The target is an aminoglycoside phosphotransferase domain-containing protein from leotiomyceta.

Target sequence: MERLAGAPLGRGWTQRSEASKAHLLGQLRGYVNQLRSLPRMSGQNLVAAVDGGPFLDERLPGPSGLVGPFASVKQFHTFLRSGQGPDPGHSNEVKRLLTLHDESSEDVCFTHNGLSSFNVLVDDEQVTGIIDWENAAWLPSYWEYTSAWHVNPQNMYWQDEVNKFLDAFERELEMEKLRRQHFGDY

Starting minibinder sequence: MSILALLLIAMKVDIDPSDPRAPYKALKRFISGFTSGEPKVYYGEDGVLVARTLEPLDPETGYYLVAELVYDEETDEYEVVARLERREEE

Backbone model:
């Protein structure tokens, strides 16, 4: 199990037939559904590494890219806003973000946190695996979708494909766009 | 679905060479994220240390979580490689 066969899904993707694309995305949906169904042991911090400790994500603030853990999604959201809460002086967009964060579910799933077209391996018509798990963590249920949407600026065609193997969280996508716009500079 | 629905997770871990139980602890810590039960830990036929949950993670599907500690000689790194397995009558 040290090396998976195949090449990145993104290589030659646009050359595939619609039937081939649908077949591969269906397999990928199956793999992601298994990931999302993994149970979380109770009593651990909700947003955390697999074992309840800090997780690695250099795209978020923190020493050496380590983040958390957090006892709740609410605490994680406050961290993403640099600790800022309600304030009459906030722009309408930041007030909207605060509302979206306040209304968010506390549900978490074990999340790959880096599902780009280059982290999925394919051999002919078979998905053979998912690689590059270094950022995987227990994260809000919407995070797989929104992170896959934003994982790599070169993945603009990937945004359409993401909707075909992940359940869409369009409200939370708006939320993450606002958060990145207003608090994404680290 | 035309292939085995195998979830394969591979996460790097640090192994303290001064602690002879570090391999066991790494596997146990990984499994502890998913269940409170103690895993069965054993060496597989290839000599690789393996942890397997004693009960299915999901009783409806019957899938067990199996984690192996894999060492890559080229990078001098350890990984926990985990998958779901269904218990077969074999």
């Amino acid at each position: 199990m040290e090396r998976l066969a195949g090449a990145p899904l993104g290589r030659g993707w646009t050359q595939r037939s619609e039937a081939s694309k649908a077949h591969l995305l269906g397999q990928l949906r199956g793999y992601v559904n298994q990931l999302r169904s993994l149970p979380r042991m109770s009593g651990q911090n909700l947003v955390a590494a697999v074992d309840g400790g800090p997780f690695l994500d250099e795209r978020l603030p923190g020493p050496s890219g380590l983040v958390g853990p957090f006892a709740s999604v609410k605490q994680f959201h406050t961290f993403l806003r640099s600790g800022q809460g309600p304030d009459p002086g906030h722009s309408n967009e930041v007030k909207r973000l605060l509302t979206l964060h306040d209304e968010s579910s506390e549900d978490v799933c074990f999340t790959h946190n880096g599902l780009s077209s280059f982290n999925v391996l394919v051999d002919d018509e078979q998905v053979t695996g998912i690689i590059d798990w270094e950022n995987a963590a227990w994260l809000p249920s919407y995070w797989e979708y929104t992170s896959a949407w934003h994982v790599n600026p070169q993945n603009m065609y990937w945004q359409d494909e993401v909707n075909k193997f992940l359940d869409a969280f369009e409200r939370e996508l708006e939320m993450e766009k606002l958060r990145r716009q207003h608090f994404g500079d680290y | 679905m035309s292939i085995l629905a195998l979830l394969l997770i591979a996460m790097k871990v640090d192994i303290d060479p001064s602690d002879p139980r570090a391999p066991y602890k790494a596997l146990k810590r990984f499994i502890s994220g998913f269940t409170s039960g103690e895993p069965k830990v054993y060496y597989g036929e290839d000599g690789v240390l393996v942890a397997r949950t004693l009960e299915p993670l999901d009783p409806e599907t019957g899938y067990y979580l199996v984690a192996e500690l894999v060492y890559d000689e080229e990078t001098d790194e350890y990984e926990v490689v985990a998958r779901l397995e269904r218990r077969e009558e074999e």

All structures and binding effects here are computed, and only experiments could confirm them.

Problem. Binder loop residue L6 grazes the target's Y31 and Q34. Does L6A render the binder less effective at binding?

Solution. No; it is predicted to be about equally effective, and the parent sequence stays. Alanine still grazes target Y31, although binder L7 loses its backbone hydrogen bond to target Q34. The leucine side chain at position 6 seems to contribute little.

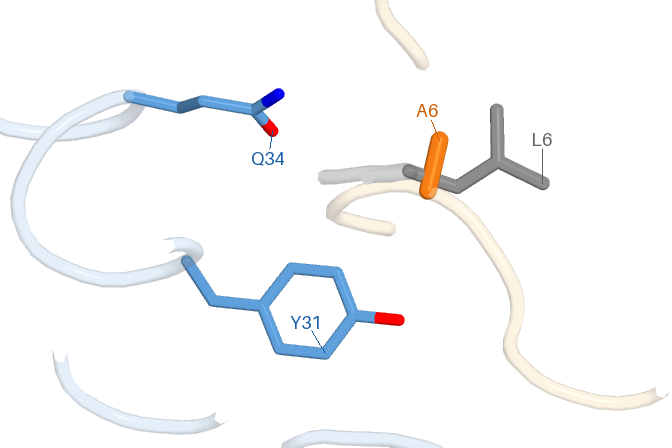
L6A beside target Y31 and Q34, with the old side chain gray, the new one orange and target residues blue. Only one of the repeated predictions is pictured each time, with dashes for its possible hydrogen bonds; the description keeps to bonds found in a majority of the models.

Problem. L8, in the binder's first strand, rests against target L4. True or false: L8V would boost affinity.

Solution. True, predicted affinity goes up, and this mutant becomes the parent sequence. Valine only brushes target I130 and W133, so contacts hardly explain the gain. Its branched side chain may better suit a strand.

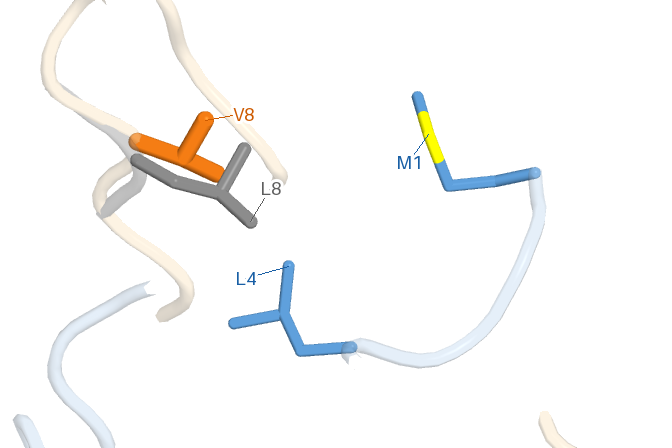
L8V with target M1 and L4.

Problem. G33, in the binder's first helix, shares a backbone-to-backbone hydrogen bond with target M41. Indicate whether G33E raises, lowers, or preserves binding.

Solution. It lowers predicted binding sharply and is discarded. The mutant cannot be placed reliably on the target. Such a close backbone approach may leave no room for glutamate, whose charge could also repel target D51.

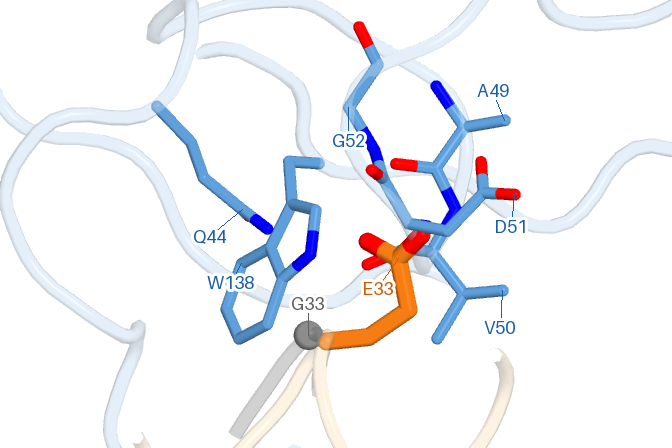
G33E overlaid on the parent sequence's pose, with target Q44, V50, D51 and W138.

Problem. Binder loop residue A5 lies against target Y31, and its backbone hydrogen-bonds to target Q34. Would ordering A5P give us a better binder?

Solution. Yes, a better one by prediction, so A5P joins the parent sequence. Proline keeps both interactions, and the backbone of binder G33 gains a hydrogen bond to target Q44. The ring may stiffen the loop in a shape suited to binding.

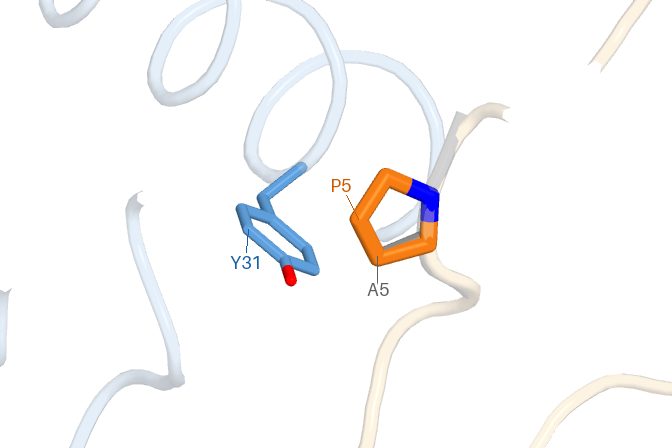
A5P beside target Y31.

Problem. Binder loop residue L7 nestles among target Y31, Q34, L35 and W133, with a backbone hydrogen bond to Q34. Does L7A make the binder less effective?

Solution. Yes, far less effective in the model, so leucine stays. Alanine keeps the hydrogen bond but loses the packing, and a new contact between binder I9 and target L35 does not compensate. This largely hydrophobic patch apparently needs a bigger side chain.

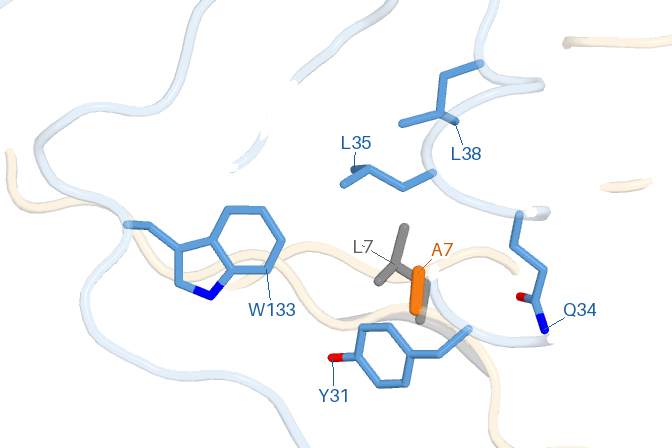
L7A among target Y31, Q34, L35, L38 and W133.

Problem. Binder L6 still makes only glancing contact with target Y31 and Q34. True or false: L6M would boost affinity.

Solution. False; computed affinity stays about level, and the parent sequence is unchanged. Methionine makes the same light contacts. With leucine, alanine and methionine faring alike, this position looks tolerant.

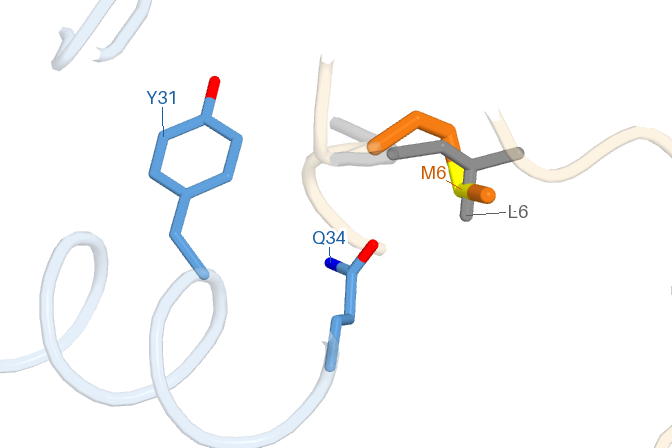
L6M near target Y31 and Q34.

Problem. Return to binder L7, seated against target Y31, Q34, L35 and W133. Indicate whether L7S raises, lowers, or preserves binding.

Solution. It greatly lowers modelled binding and is not kept. Serine retains packing only with target Y31. The backbones of binder residues 5 and 7 lose their hydrogen bonds to target Q34, as does binder G33 to target Q44, while binder I9 picks up target L35. Small, polar serine probably cannot cover the surface that leucine buries.

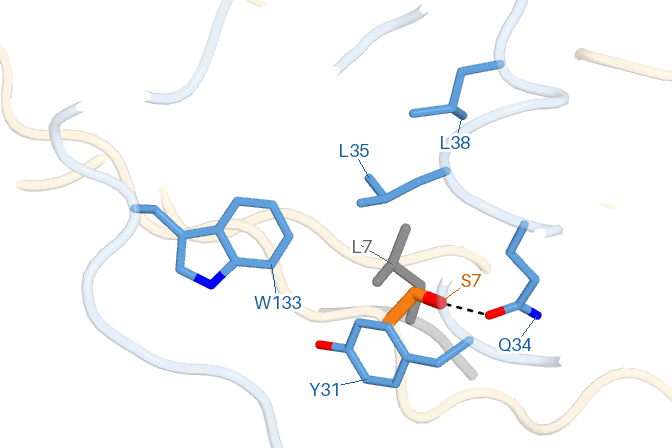
L7S among target Y31, Q34, L35, L38 and W133.

Problem. F30, in the binder's first helix, leans on target V50. Would ordering F30I give us a better binder?

Solution. No, a roughly equivalent one is expected, and F30 stays. Isoleucine only skims target V50, binder M11 shifts from target A136 to V50, and binder G33 loses its bond to target Q44. The methionine may make up for the missing ring.

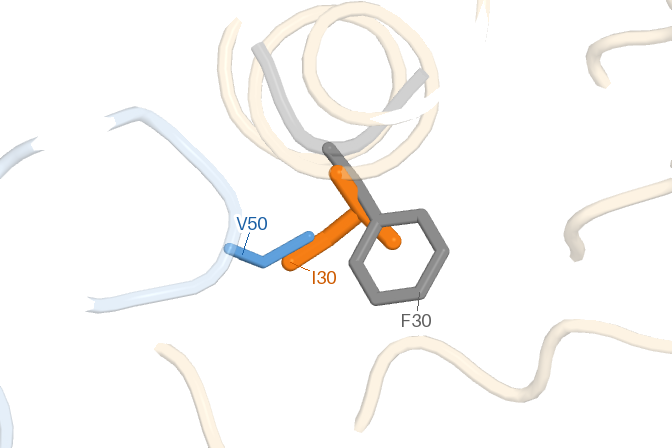
F30I beside target V50.

Problem. The binder's P39 and Y63 sit in loops and its G44 in the second strand, all without lasting target contact. Does P39V+G44A+Y63L render the binder less effective?

Solution. Yes, it is predicted to be less effective, and the parent sequence stands. The new residues make no lasting contact either, so the interface offers no explanation. The binder's own fold may be affected, but no single mutation can be blamed.

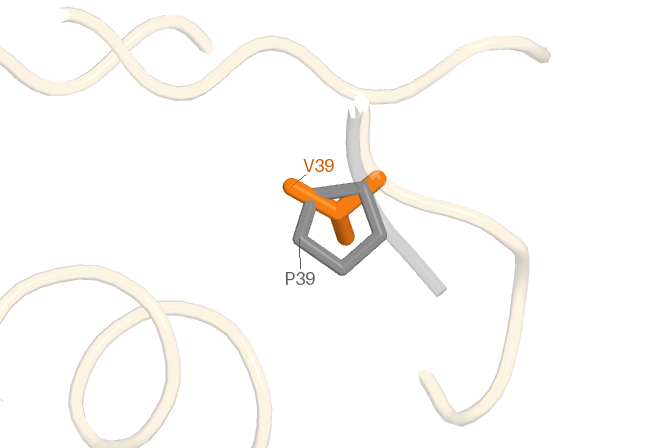
P39V, with no target residue near enough to show.

Problem. Binder V8 brushes target I130 and W133, binder helix residue F34 presses on target L38, V50 and W138, and binder loop residue T35 grazes target M41. True or false: V8Q+F34G+T35V would boost affinity.

Solution. False; predicted affinity falls steeply, and the mutant is dropped. No dependable bound arrangement emerges. Removing the aromatic ring from a hydrophobic patch is a plausible cause, though the mutations are not tested separately.

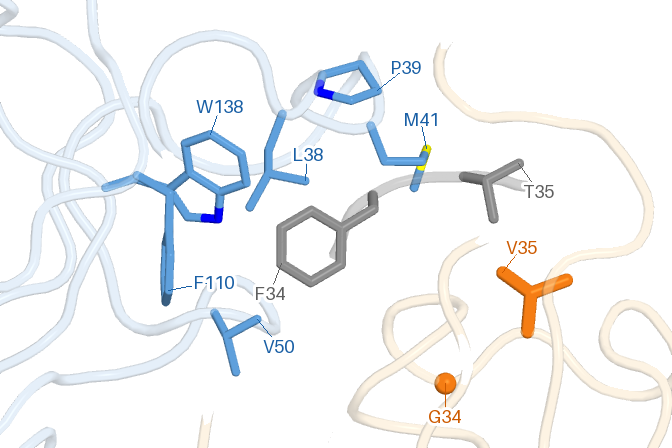
F34G+T35V overlaid on the parent sequence's pose, with target L38, M41, V50, F110 and W138.

Problem. Binder V8 and F34 have those same contacts, and V70, in the binder's fourth strand, just reaches target M1. Indicate whether V8L+F34L+V70A raises, lowers, or preserves binding.

Solution. It lowers computed binding severely, so the parent sequence remains. Again the binder's placement is uncertain. V8L undoes an earlier gain, yet the starting design docks with leucine there. This mutant and the previous one both replace F34, which suggests, without proving, that even hydrophobic leucine cannot stand in for the ring.

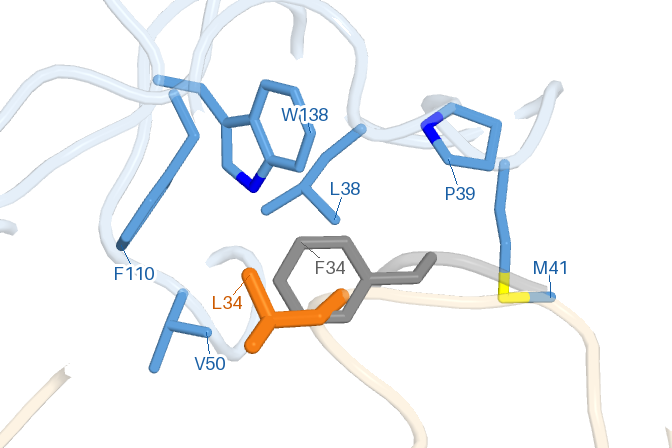
F34L with target L38, M41, V50, F110 and W138.

Problem. The binder's K28 (first helix), G44 (second strand) and D76 (fifth strand) have no consistent contact with the target. Would ordering K28L+G44A+D76G give us a better binder?

Solution. Yes, a better binder is predicted, and all three mutations enter the parent sequence. None engages the target steadily, and binder G33 loses its hydrogen bond to target Q44, so contacts do not explain the gain. An effect on the fold is possible. G44A also appears in a losing mutant, and no mutation earns individual credit.

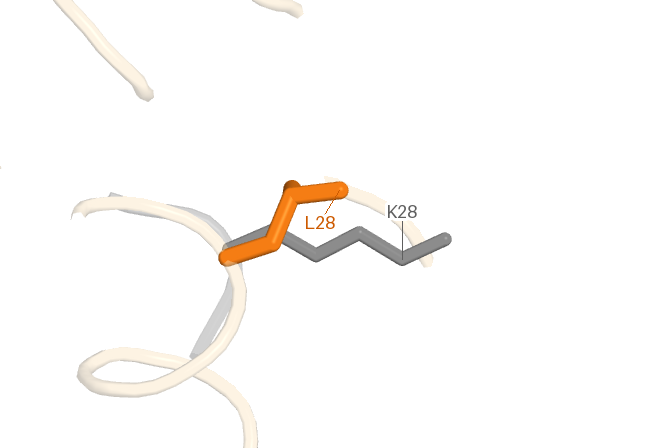
K28L, with no target residue near enough to show.

Problem. Binder L7 now contacts target L38 as well as Y31, Q34, L35 and W133. Does L7A make this parent sequence less effective at binding?

Solution. Yes, the prediction is again far worse, and L7 stays. Alanine holds on to target Y31 and Q34, including the backbone hydrogen bond, but loses L35, L38 and W133. Although binder I9 gains target L35, leucine's reach seems hard to replace.

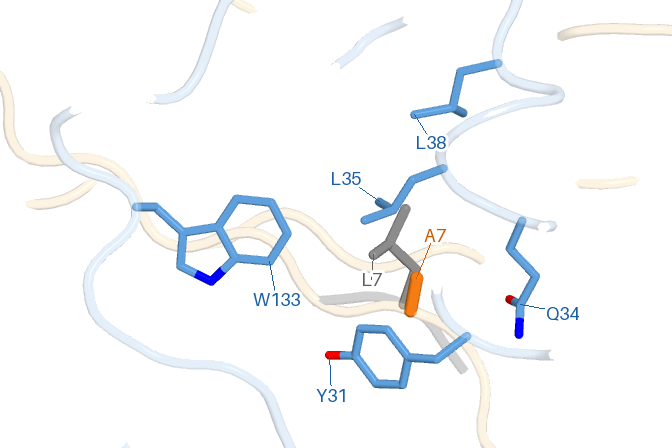
L7A in the updated parent sequence, with target Y31, Q34, L35, L38 and W133.

Problem. Binder P5 rests on target Y31 and V127 and hydrogen-bonds to Q34. In the binder's first helix, the S32 backbone bonds to target Q44, and in its fourth strand, E68 skims target M1. True or false: P5E+S32K+E68R would boost affinity.

Solution. False; modelled affinity drops a long way, and none is kept. Binder E5 retains target Y31 and the Q34 bond but loses V127. Binder K32 trades its bond for a light touch on target M41, and binder R68 grazes target E2. Also gone are binder L7's contact with target L38, binder S36's with target M41, and binder V8's backbone bond to target Y31. The interface seems to loosen broadly, with no one mutation clearly responsible.

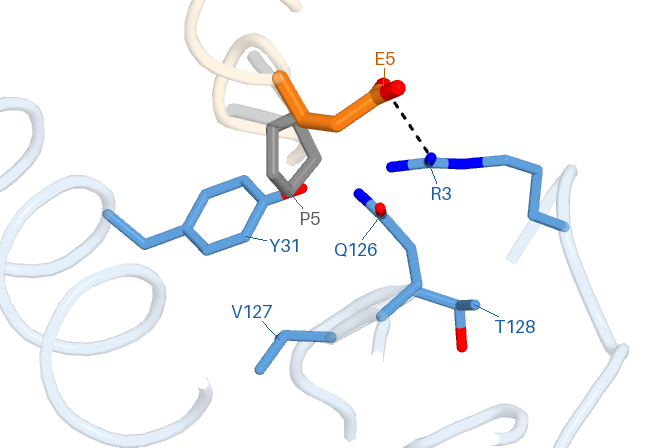
P5E with target R3, Y31, Q126, V127 and T128.

Problem. Binder loop residue I3 hydrogen-bonds through its backbone to target Q126. Binder P5 meets target Y31 and V127, binder L7 fills its hydrophobic patch, and both bond to target Q34. Indicate whether I3M+P5I+L7H raises, lowers, or preserves binding.

Solution. It lowers predicted binding greatly, leaving the parent sequence in place. Binder M3 has no stable contact, I5 lies against target Q34, and H7 meets target Y31, L35 and W133, but their backbone bonds are gone. Binder V8 switches its bond from target Y31 to W133, binder F34 loses target F110, and binder L84 gains target L38. A less rigid loop and a more polar residue at position 7 may both contribute.

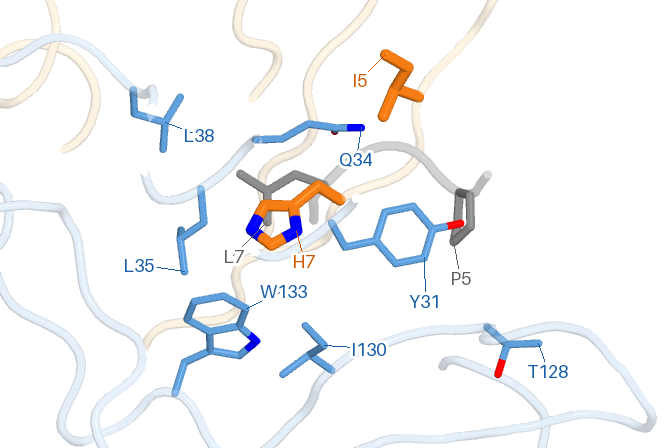
P5I+L7H with target Y31, Q34, L35, L38 and W133.

Problem. I9, in the binder's first strand, sits against target F110 and W133. Would ordering I9Y give us a better binder?

Solution. No, a far worse one is expected, so isoleucine stays. The mutant yields no trustworthy complex. Tyrosine is probably too bulky for the space beside these aromatic rings, and its hydroxyl may lack a partner.

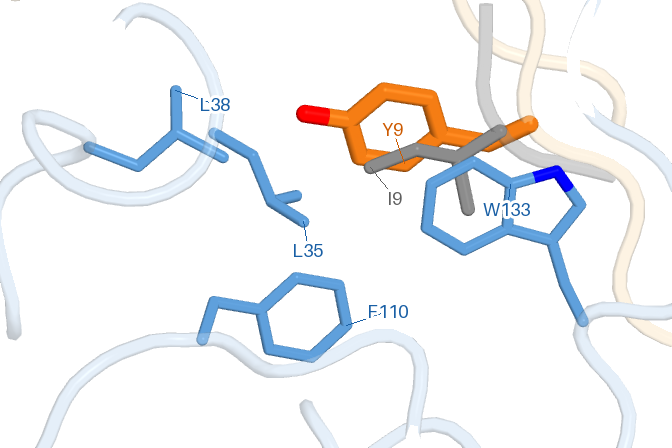
I9Y with target L35, L38, F110 and W133.

The best design overall carries A5P+L8V+K28L+G44A+D76G. It is predicted to bind far better than the start, with a confidently modelled interface.

Final sequence: MSILPLLVIAMKVDIDPSDPRAPYKALLRFISGFTSGEPKVYYAEDGVLVARTLEPLDPETGYYLVAELVYDEETGEYEVVARLERREEE

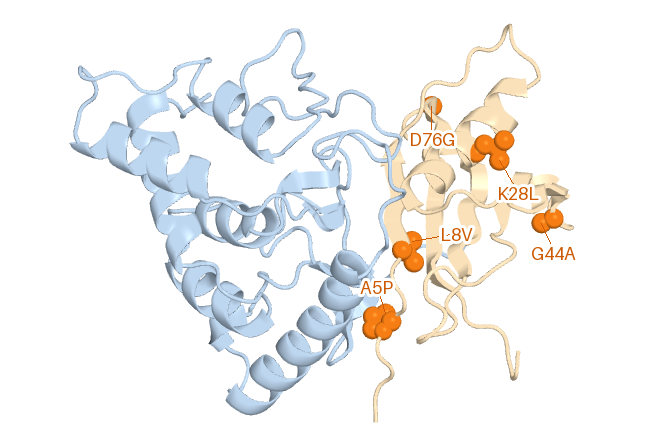
The final complex, with the target pale blue, the binder pale orange and side chains that differ from the start as orange spheres.

What does this target want from a binder? The predictions favor well-fitted hydrophobic side chains: leucine at binder position 7 against target Y31, L35, L38 and W133, and isoleucine at 9 against target F110 and W133. Phenylalanine at 34, against target L38, V50, F110 and W138, probably belongs with them, although that evidence comes from combined mutations.

They also favor proline at binder position 5, valine at 8 and glycine at 33, whose backbones hydrogen-bond to target Q34, Y31 and M41 respectively. Binder positions 6 and 30 tolerate the nonpolar replacements tried, and K28L+G44A+D76G helps as a set. Binder R29 forms a salt bridge with target D51, but its importance is untested. The predictions argue against a small or polar residue at binder position 7, tyrosine at 9, glutamate at 33 and, more tentatively, giving up the ring at 34.